Client: The target is a peptidoglycan endopeptidase from Verrucomicrobiaceae, possibly just one domain of it: MTIRILFLSLATVAMAGEGIRPGVIEPEDLKEYASLSGPRKRIVDKSLELAAKDTWLRYTFGSADPASGGLDCSGAVYHILQEAGFEPPRSSAAQFIWVRDAKALTEVPSTETTLKSAVFTKLMPGDLLFWSGTYEPKDGREVPVSHVQIFLGHEKETGQAVMVGASDGRTYRGIKRDGYGVFDFKLPRPESKGVFLGFGLPQDPE

The starting nanobody is: QVQLQESGGGLVQAGGSLRLSCAASGNIDSIYNMGWYRQAPGKEREFVAAIMSADRTFYADSVKGRFTISRDNAKNTVYLQMNSLKPEDTAVYYCASFSLNYWGQGTQVTVSS

Structure prediction before any mutation:
Amino acid sequence: MTIRILFLSLATVAMAGEGIRPGVIEPEDLKEYASLSGPRKRIVDKSLELAAKDTWLRYTFGSADPASGGLDCSGAVYHILQEAGFEPPRSSAAQFIWVRDAKALTEVPSTETTLKSAVFTKLMPGDLLFWSGTYEPKDGREVPVSHVQIFLGHEKETGQAVMVGASDGRTYRGIKRDGYGVFDFKLPRPESKGVFLGFGLPQDPE
Amino acid sequence: QVQLQESGGGLVQAGGSLRLSCAASGNIDSIYNMGWYRQAPGKEREFVAAIMSADRTFYADSVKGRFTISRDNAKNTVYLQMNSLKPEDTAVYYCASFSLNYWGQGTQVTVSS
């Protein structure tokens, strides 16, 4: 059996026009996992358990219930954090304010272009990641936060920063994906409509 | 600690224009992103516009194409240019940090028909 056979099968499925499921990784494939404990470990575990299930959860606006067959970005966060013992609010804008109210929000200037900047030394697995400008919300939200994901850490194999959540416009290992699972975490290019806002989680792990 | 002070409100006829200013003082290096909010009598405070540290802007649907947020970093001042004003724009306008940690005292805008 050769790598060429495996690649042809994956490439053929990817090119069949059904879309491509987001990434699935094992907890042990994350550099930071062995040092996690408490609430942050529970968040990562619940996130990856859901991503590893056979069901391909598609991006579905308004859903926070995996049994429905799909999730939106804040619905995925809502579900995962509840499973991990938190009581988050439902929308991404409310989740942003929730982290801020807990004094746990690290705001990042939109001029930052790399994850190597000093501000990111505070970034820890389980932190929520926030964006504006990924779409135009119509629900009169208090702040124009439009997207949220959960930071996972870095893959051992590639060194790539990764996150988990629901999206239909992001990539994993450079390939566009649709649904709930693992995605590459990269800051937006300066010309992008999206703006990265910052990160955090209300309760520190014990 | 940061202080925010709005100015430039007033009475204007429908179709007219006003420019609001928000001067920031104190430890302003901790403020990256700023916004404007408004509250009409008997209504909840609502988002109007925001400007980010890279000058990226966001607007509520009700003001898009009529209002423009801008910044002058040399003056530590954020502006809201309001054109084509409507009676529905009548409100107290507040500037605030994007995360809502700091607020101004507000400036009244009244648009007569």

Where do they meet?

Consultant: The site includes the target's helix residues F96 and R100, a loop running through E107, P109 and S110, the stretch from S132 to P144, and the segment from K193 to L197. All three binder CDRs and part of its framework take part. Numbering is sequential along each chain and follows no antibody scheme. Every structure and outcome here is computed, not measured. Each trial is compared with the parent, the best design up to that point.

Client: What does A54N+S99T do?

Consultant: It is predicted to boost binding and becomes the parent. In CDR2, N54 keeps alanine's backbone hydrogen bond to target S110 and adds one through its side chain. In CDR3, T99 still hydrogen-bonds to target E107 and now also rests against it, though serine's backbone bond to target R100 goes. Binder N33 gains a bond to E107 too. The edits come together, so neither can take the credit alone.

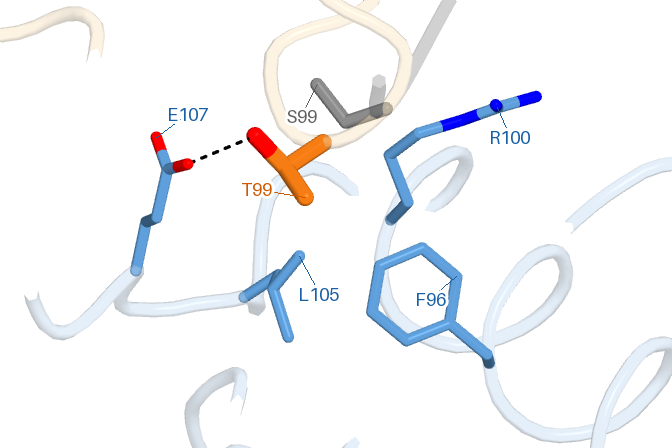
S99T, with the old side chain in gray, the new one in orange, and target residues F96, R100, L105 and E107 in blue. Here and below, any dashes link polar atoms that lie close in one sampled model; the text goes by what most predictions agree on, which may be fewer bonds.

Client: What about F98M, also in CDR3?

Consultant: Computed binding goes down sharply. F98 lies against target V143 and P144, with its backbone bonded to target R100. Methionine keeps P144 and reaches L197 but loses the other contacts, and binder Y37 and T99 lose hydrogen bonds as well. A flexible chain probably braces this region less well than a rigid ring.

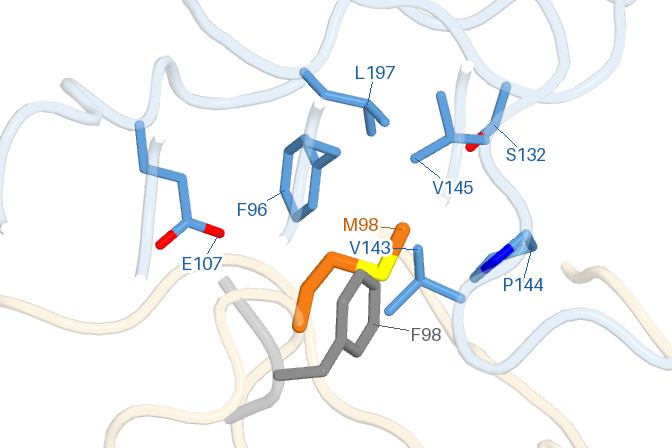
F98M amid target residues including F96, V143, P144 and L197.

Client: And T99W next door?

Consultant: Predicted affinity is far lower, and no reliable binding arrangement emerges. Threonine sits against target F96 and E107 while hydrogen-bonding to the latter. Tryptophan removes that hydroxyl and is probably too bulky for the space.

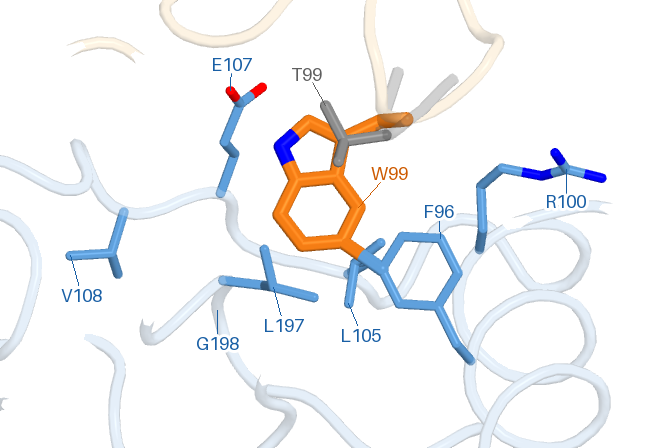
T99W with target F96, R100, L105 and E107 among the residues drawn.

Client: How does S53W+T99R fare?

Consultant: The modelled interface deteriorates severely, leaving the binder's placement uncertain. The parent's S53, in CDR2, hydrogen-bonds to the backbone and side chain of target S110, while T99 bonds to E107. Both small hydroxyl residues give way to large ones, and either swap could be responsible.

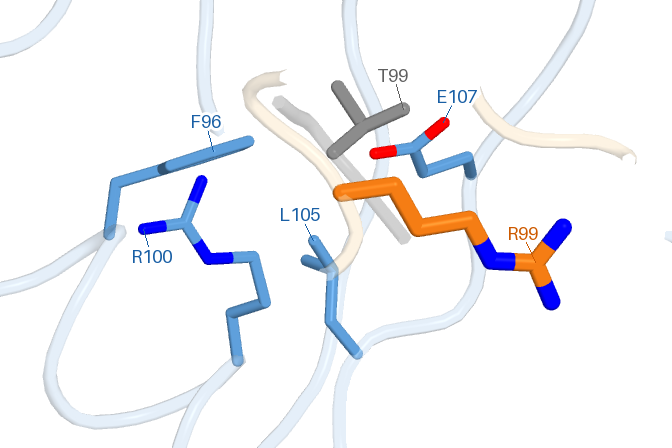
T99R beside target F96, R100, L105 and E107.

Client: What happens with N33G in CDR1?

Consultant: It is predicted to diminish binding greatly, with no trustworthy complex to inspect. N33 engages target E107 through both backbone and side chain. Glycine removes the amide and adds flexibility, which may undermine both interactions.

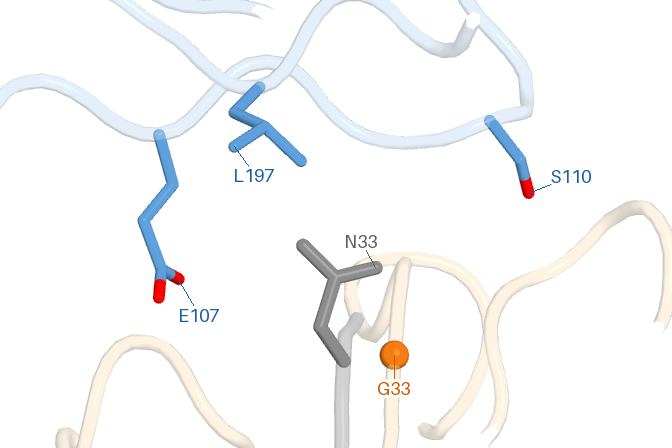
N33G near target E107, S110 and L197.

Client: Suppose we make F98T?

Consultant: Predicted affinity is much lower, and the binder finds no convincing position. Threonine is probably too short and polar to cover target V143 and P144 as the ring does. Taken with methionine, this suggests a need for a broad hydrophobic side chain.

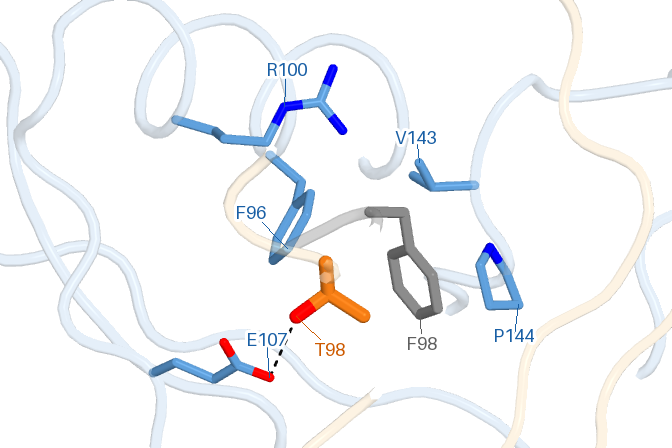
F98T and target F96, R100, E107, V143 and P144.

Client: What does S53L give?

Consultant: Computed binding goes down. Leucine keeps the backbone bond to target S110 and touches P109 and T111, but it cannot make serine's side-chain hydrogen bonds. The added nonpolar contact apparently does not repay their loss.

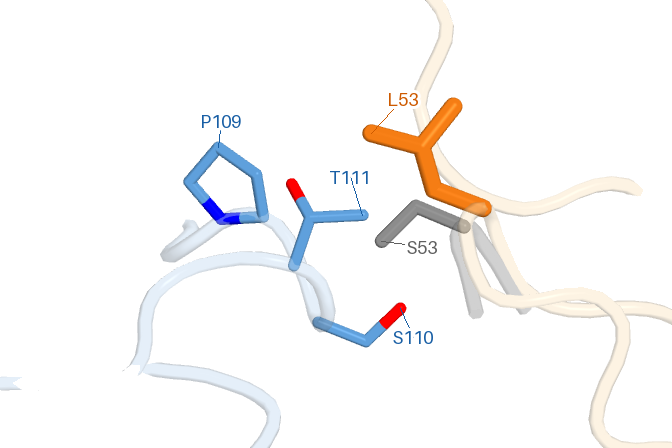
S53L alongside target P109, S110 and T111.

Client: How about Y32D+A50P?

Consultant: The modelled interface deteriorates badly. In CDR1, Y32 lies along target E107, V108 and P109, whereas aspartate leaves them and bonds to S110, with which binder S53 loses bonds. In CDR2, P50 presses against target P144, which alanine only grazes. Repulsion between D32 and E107 is plausible, as is backbone strain from proline, but the pair does not separate them.

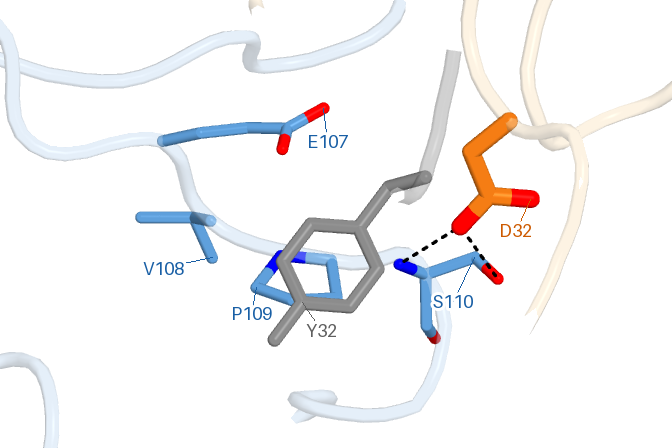
Y32D with target E107, V108, P109 and S110.

Client: What comes of F58Y in CDR2?

Consultant: Predicted affinity is lower. F58 covers target S132, G133, P144 and V195. Tyrosine adds a hydrogen bond to S132 but loses touch with V195. The hydroxyl may cost more to strip of water than its bond returns.

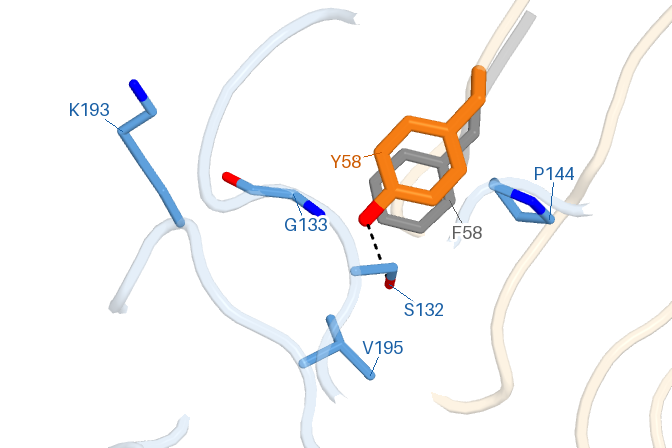
F58Y near target S132, G133, P144 and V195.

Client: And F58R at the same position?

Consultant: That is also predicted to diminish binding. Arginine hydrogen-bonds to target S132 and the K193 backbone and stays against G133 and P144, but V195 contact goes. Both replacements add polar bonds without benefit, suggesting that this patch prefers a nonpolar ring.

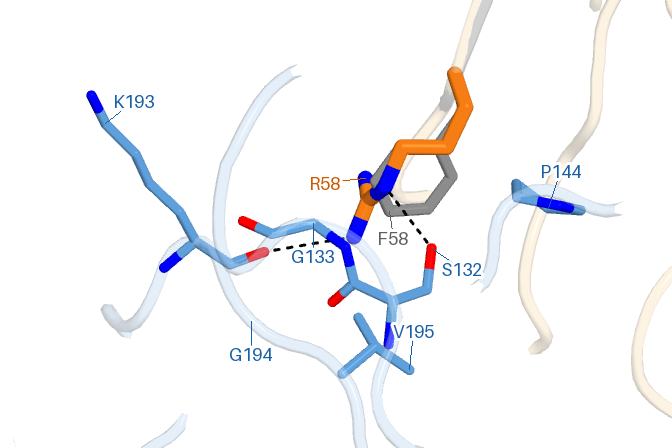
F58R facing target S132, G133, P144, K193 and V195.

Client: What is the result of Y32N?

Consultant: Computed binding goes up, and this is the new parent. Asparagine gives up tyrosine's contact with target V108, stays against E107 and P109, and adds a hydrogen bond to E107. Binder F98 also gains contact with target F96, and binder L100 with E107. A neutral amide can donate to the glutamate's carboxylate, which probably explains the fit.

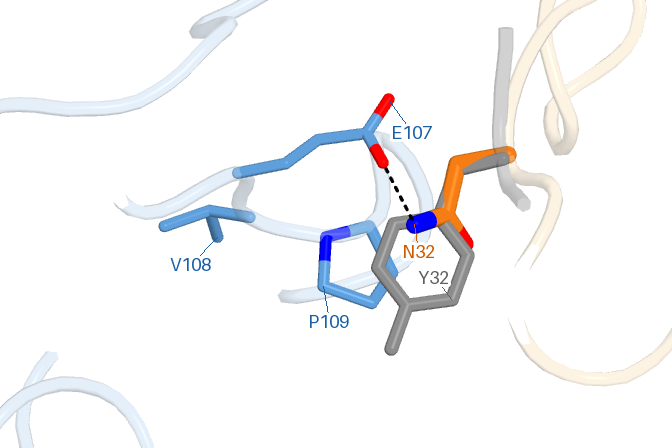
Y32N next to target E107, V108 and P109.

Client: What about R56W in CDR2?

Consultant: The modelled interface deteriorates. R56 bonds to the backbone of target S192 and lies along K193 and V195, while tryptophan keeps only K193. Binder S53 and N54 each lose a bond to target S110, despite new contacts elsewhere. The bulky ring may push CDR2 out of position.

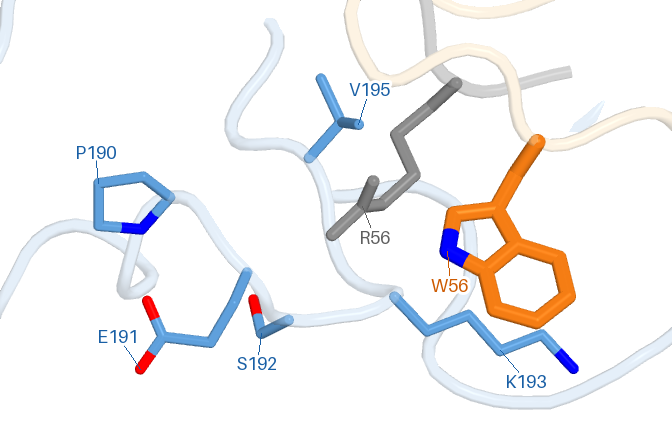
R56W by target S192, K193 and V195.

Client: How does N54K+N101S turn out?

Consultant: Predicted affinity is lower. K54 abandons asparagine's contacts with target S110 and bonds to the P190 backbone, and binder S53 loses a bond to S110. In CDR3, S101 touches target R100 just as N101 does. The contacts point toward lysine as the cause, but the edits are not tested separately.

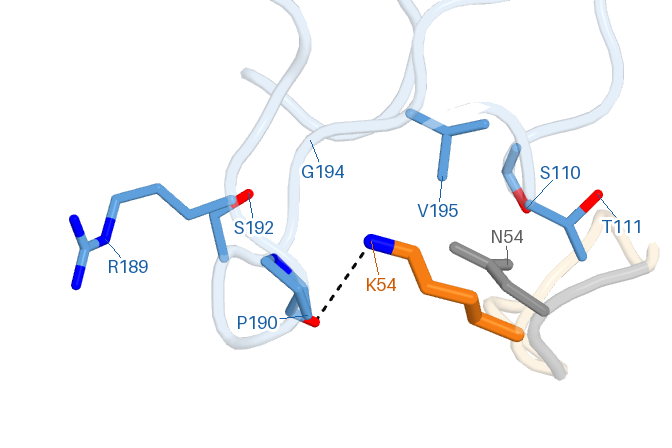
N54K with target S110, T111, P190 and S192 among its surroundings.

Client: And R56N?

Consultant: Computed binding is essentially unchanged, so the parent keeps arginine. Asparagine retains the bond to the target's S192 backbone and the V195 contact, and trades resting against K193 for a bond to its backbone. Position 56 seems to need no positive charge, provided its side chain can engage this stretch of backbone.

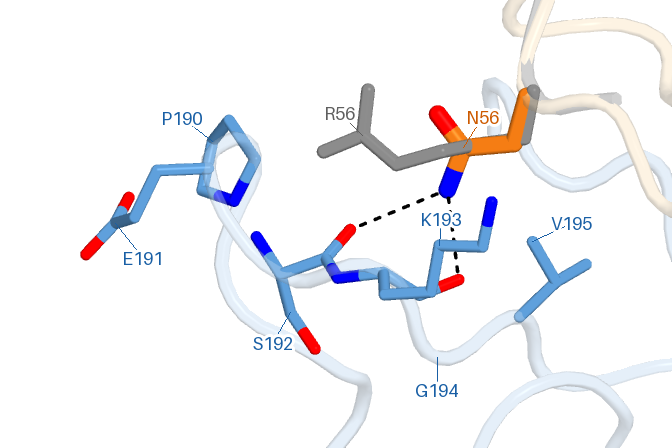
R56N close to target S192, K193, G194 and V195.

Client: What does N32R do?

Consultant: It is predicted to diminish binding substantially. Arginine might be expected to pair with target E107, yet it touches only P109. Asparagine's hydrogen bond disappears, as do the contacts of binder F98 with target F96 and binder L100 with E107. The long chain probably cannot place its charge where the short amide fits.

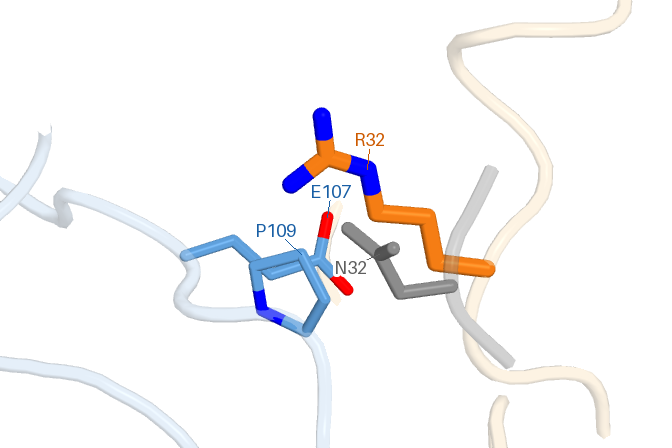
N32R beside target E107 and P109.

Client: What if we try T99P?

Consultant: Computed binding goes down steeply, and no dependable complex forms in the prediction. Proline has no hydroxyl for target E107 and restricts the CDR3 backbone. It is close to threonine in size, so being small does not appear to be enough.

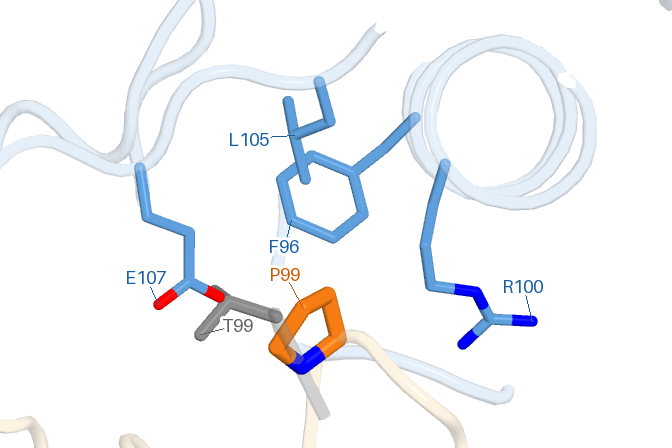
T99P near target F96, R100, L105 and E107.

Client: How about S53F?

Consultant: Predicted affinity is far lower, with no clear placement for the binder. Like leucine, phenylalanine lacks the hydroxyl that bonds to target S110. Its larger, rigid ring may also crowd that loop, which would explain the heavier penalty.

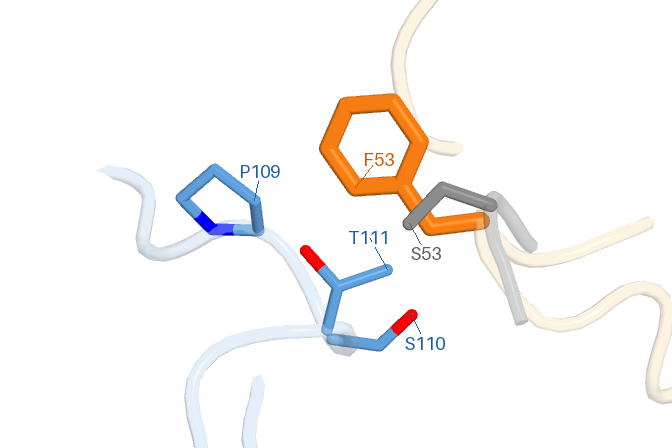
S53F alongside target P109, S110 and T111.

Client: And L100Y in CDR3?

Consultant: The modelled interface improves, and the edit is kept. Tyrosine rests against target E107, as leucine does, and binder S53 gains contact with target P109. Meanwhile binder R56 loses its bond to the target's S192 backbone, and binder F58 its contact with V195. These contacts do not clearly explain the gain.

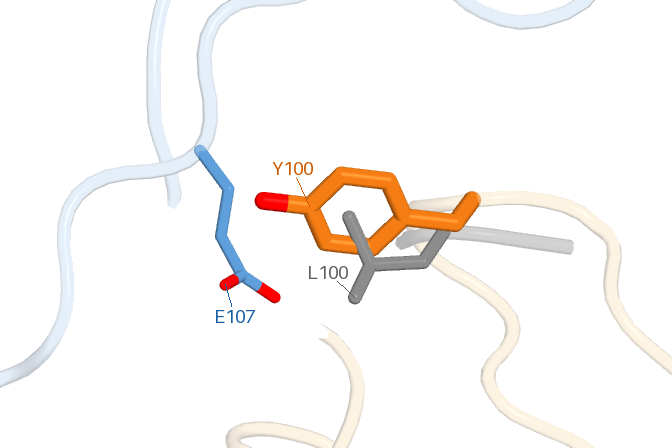
L100Y with target E107.

Client: Which design comes out best overall?

Consultant: The one carrying Y32N+A54N+S99T+L100Y. Its predicted affinity is far higher than that of the starting nanobody, and its interface is modelled with confidence. The sequence is: QVQLQESGGGLVQAGGSLRLSCAASGNIDSINNMGWYRQAPGKEREFVAAIMSNDRTFYADSVKGRFTISRDNAKNTVYLQMNSLKPEDTAVYYCASFTYNYWGQGTQVTVSS

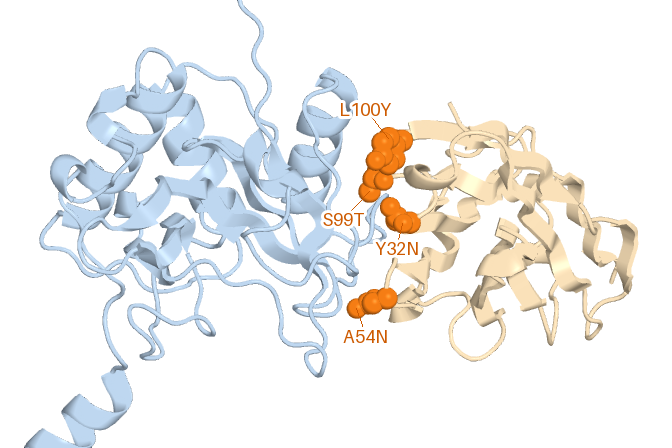
The whole final complex, with the target in pale blue, the binder in pale orange and the side chains that differ from the start as orange spheres.

Client: So what does this target want from a binder?

Consultant: The predictions favor short, neutral hydrogen-bonding side chains along the target loop from E107 to S110. Binder N32, N33 and T99 all bond to E107, with Y100 resting against it. At target S110, they favor serine at binder position 53, with N54 beside it, although that asparagine's contribution is never isolated.

They also favor phenylalanine at binder positions 58 and 98, the first covering target S132, G133 and P144, the second V143 and P144. Position 56 accepts arginine or asparagine, either of which can bond to the target backbone near K193. Binder M52 lies against target P144, V195 and L197, framework Y37 and F47 meet E142, and D61 and K64 form salt bridges with target K138 and E136, but no trial varies these residues.

The changes to avoid, going by the predictions, are bulky side chains at binder positions 53 and 99, proline at 99, glycine at 33, arginine at 32, tryptophan at 56, polar additions at 58 and loss of the ring at 98. An extra hydrogen bond or a complementary charge is no guarantee, since the modelled gains seem to depend on side chains that also fit the space.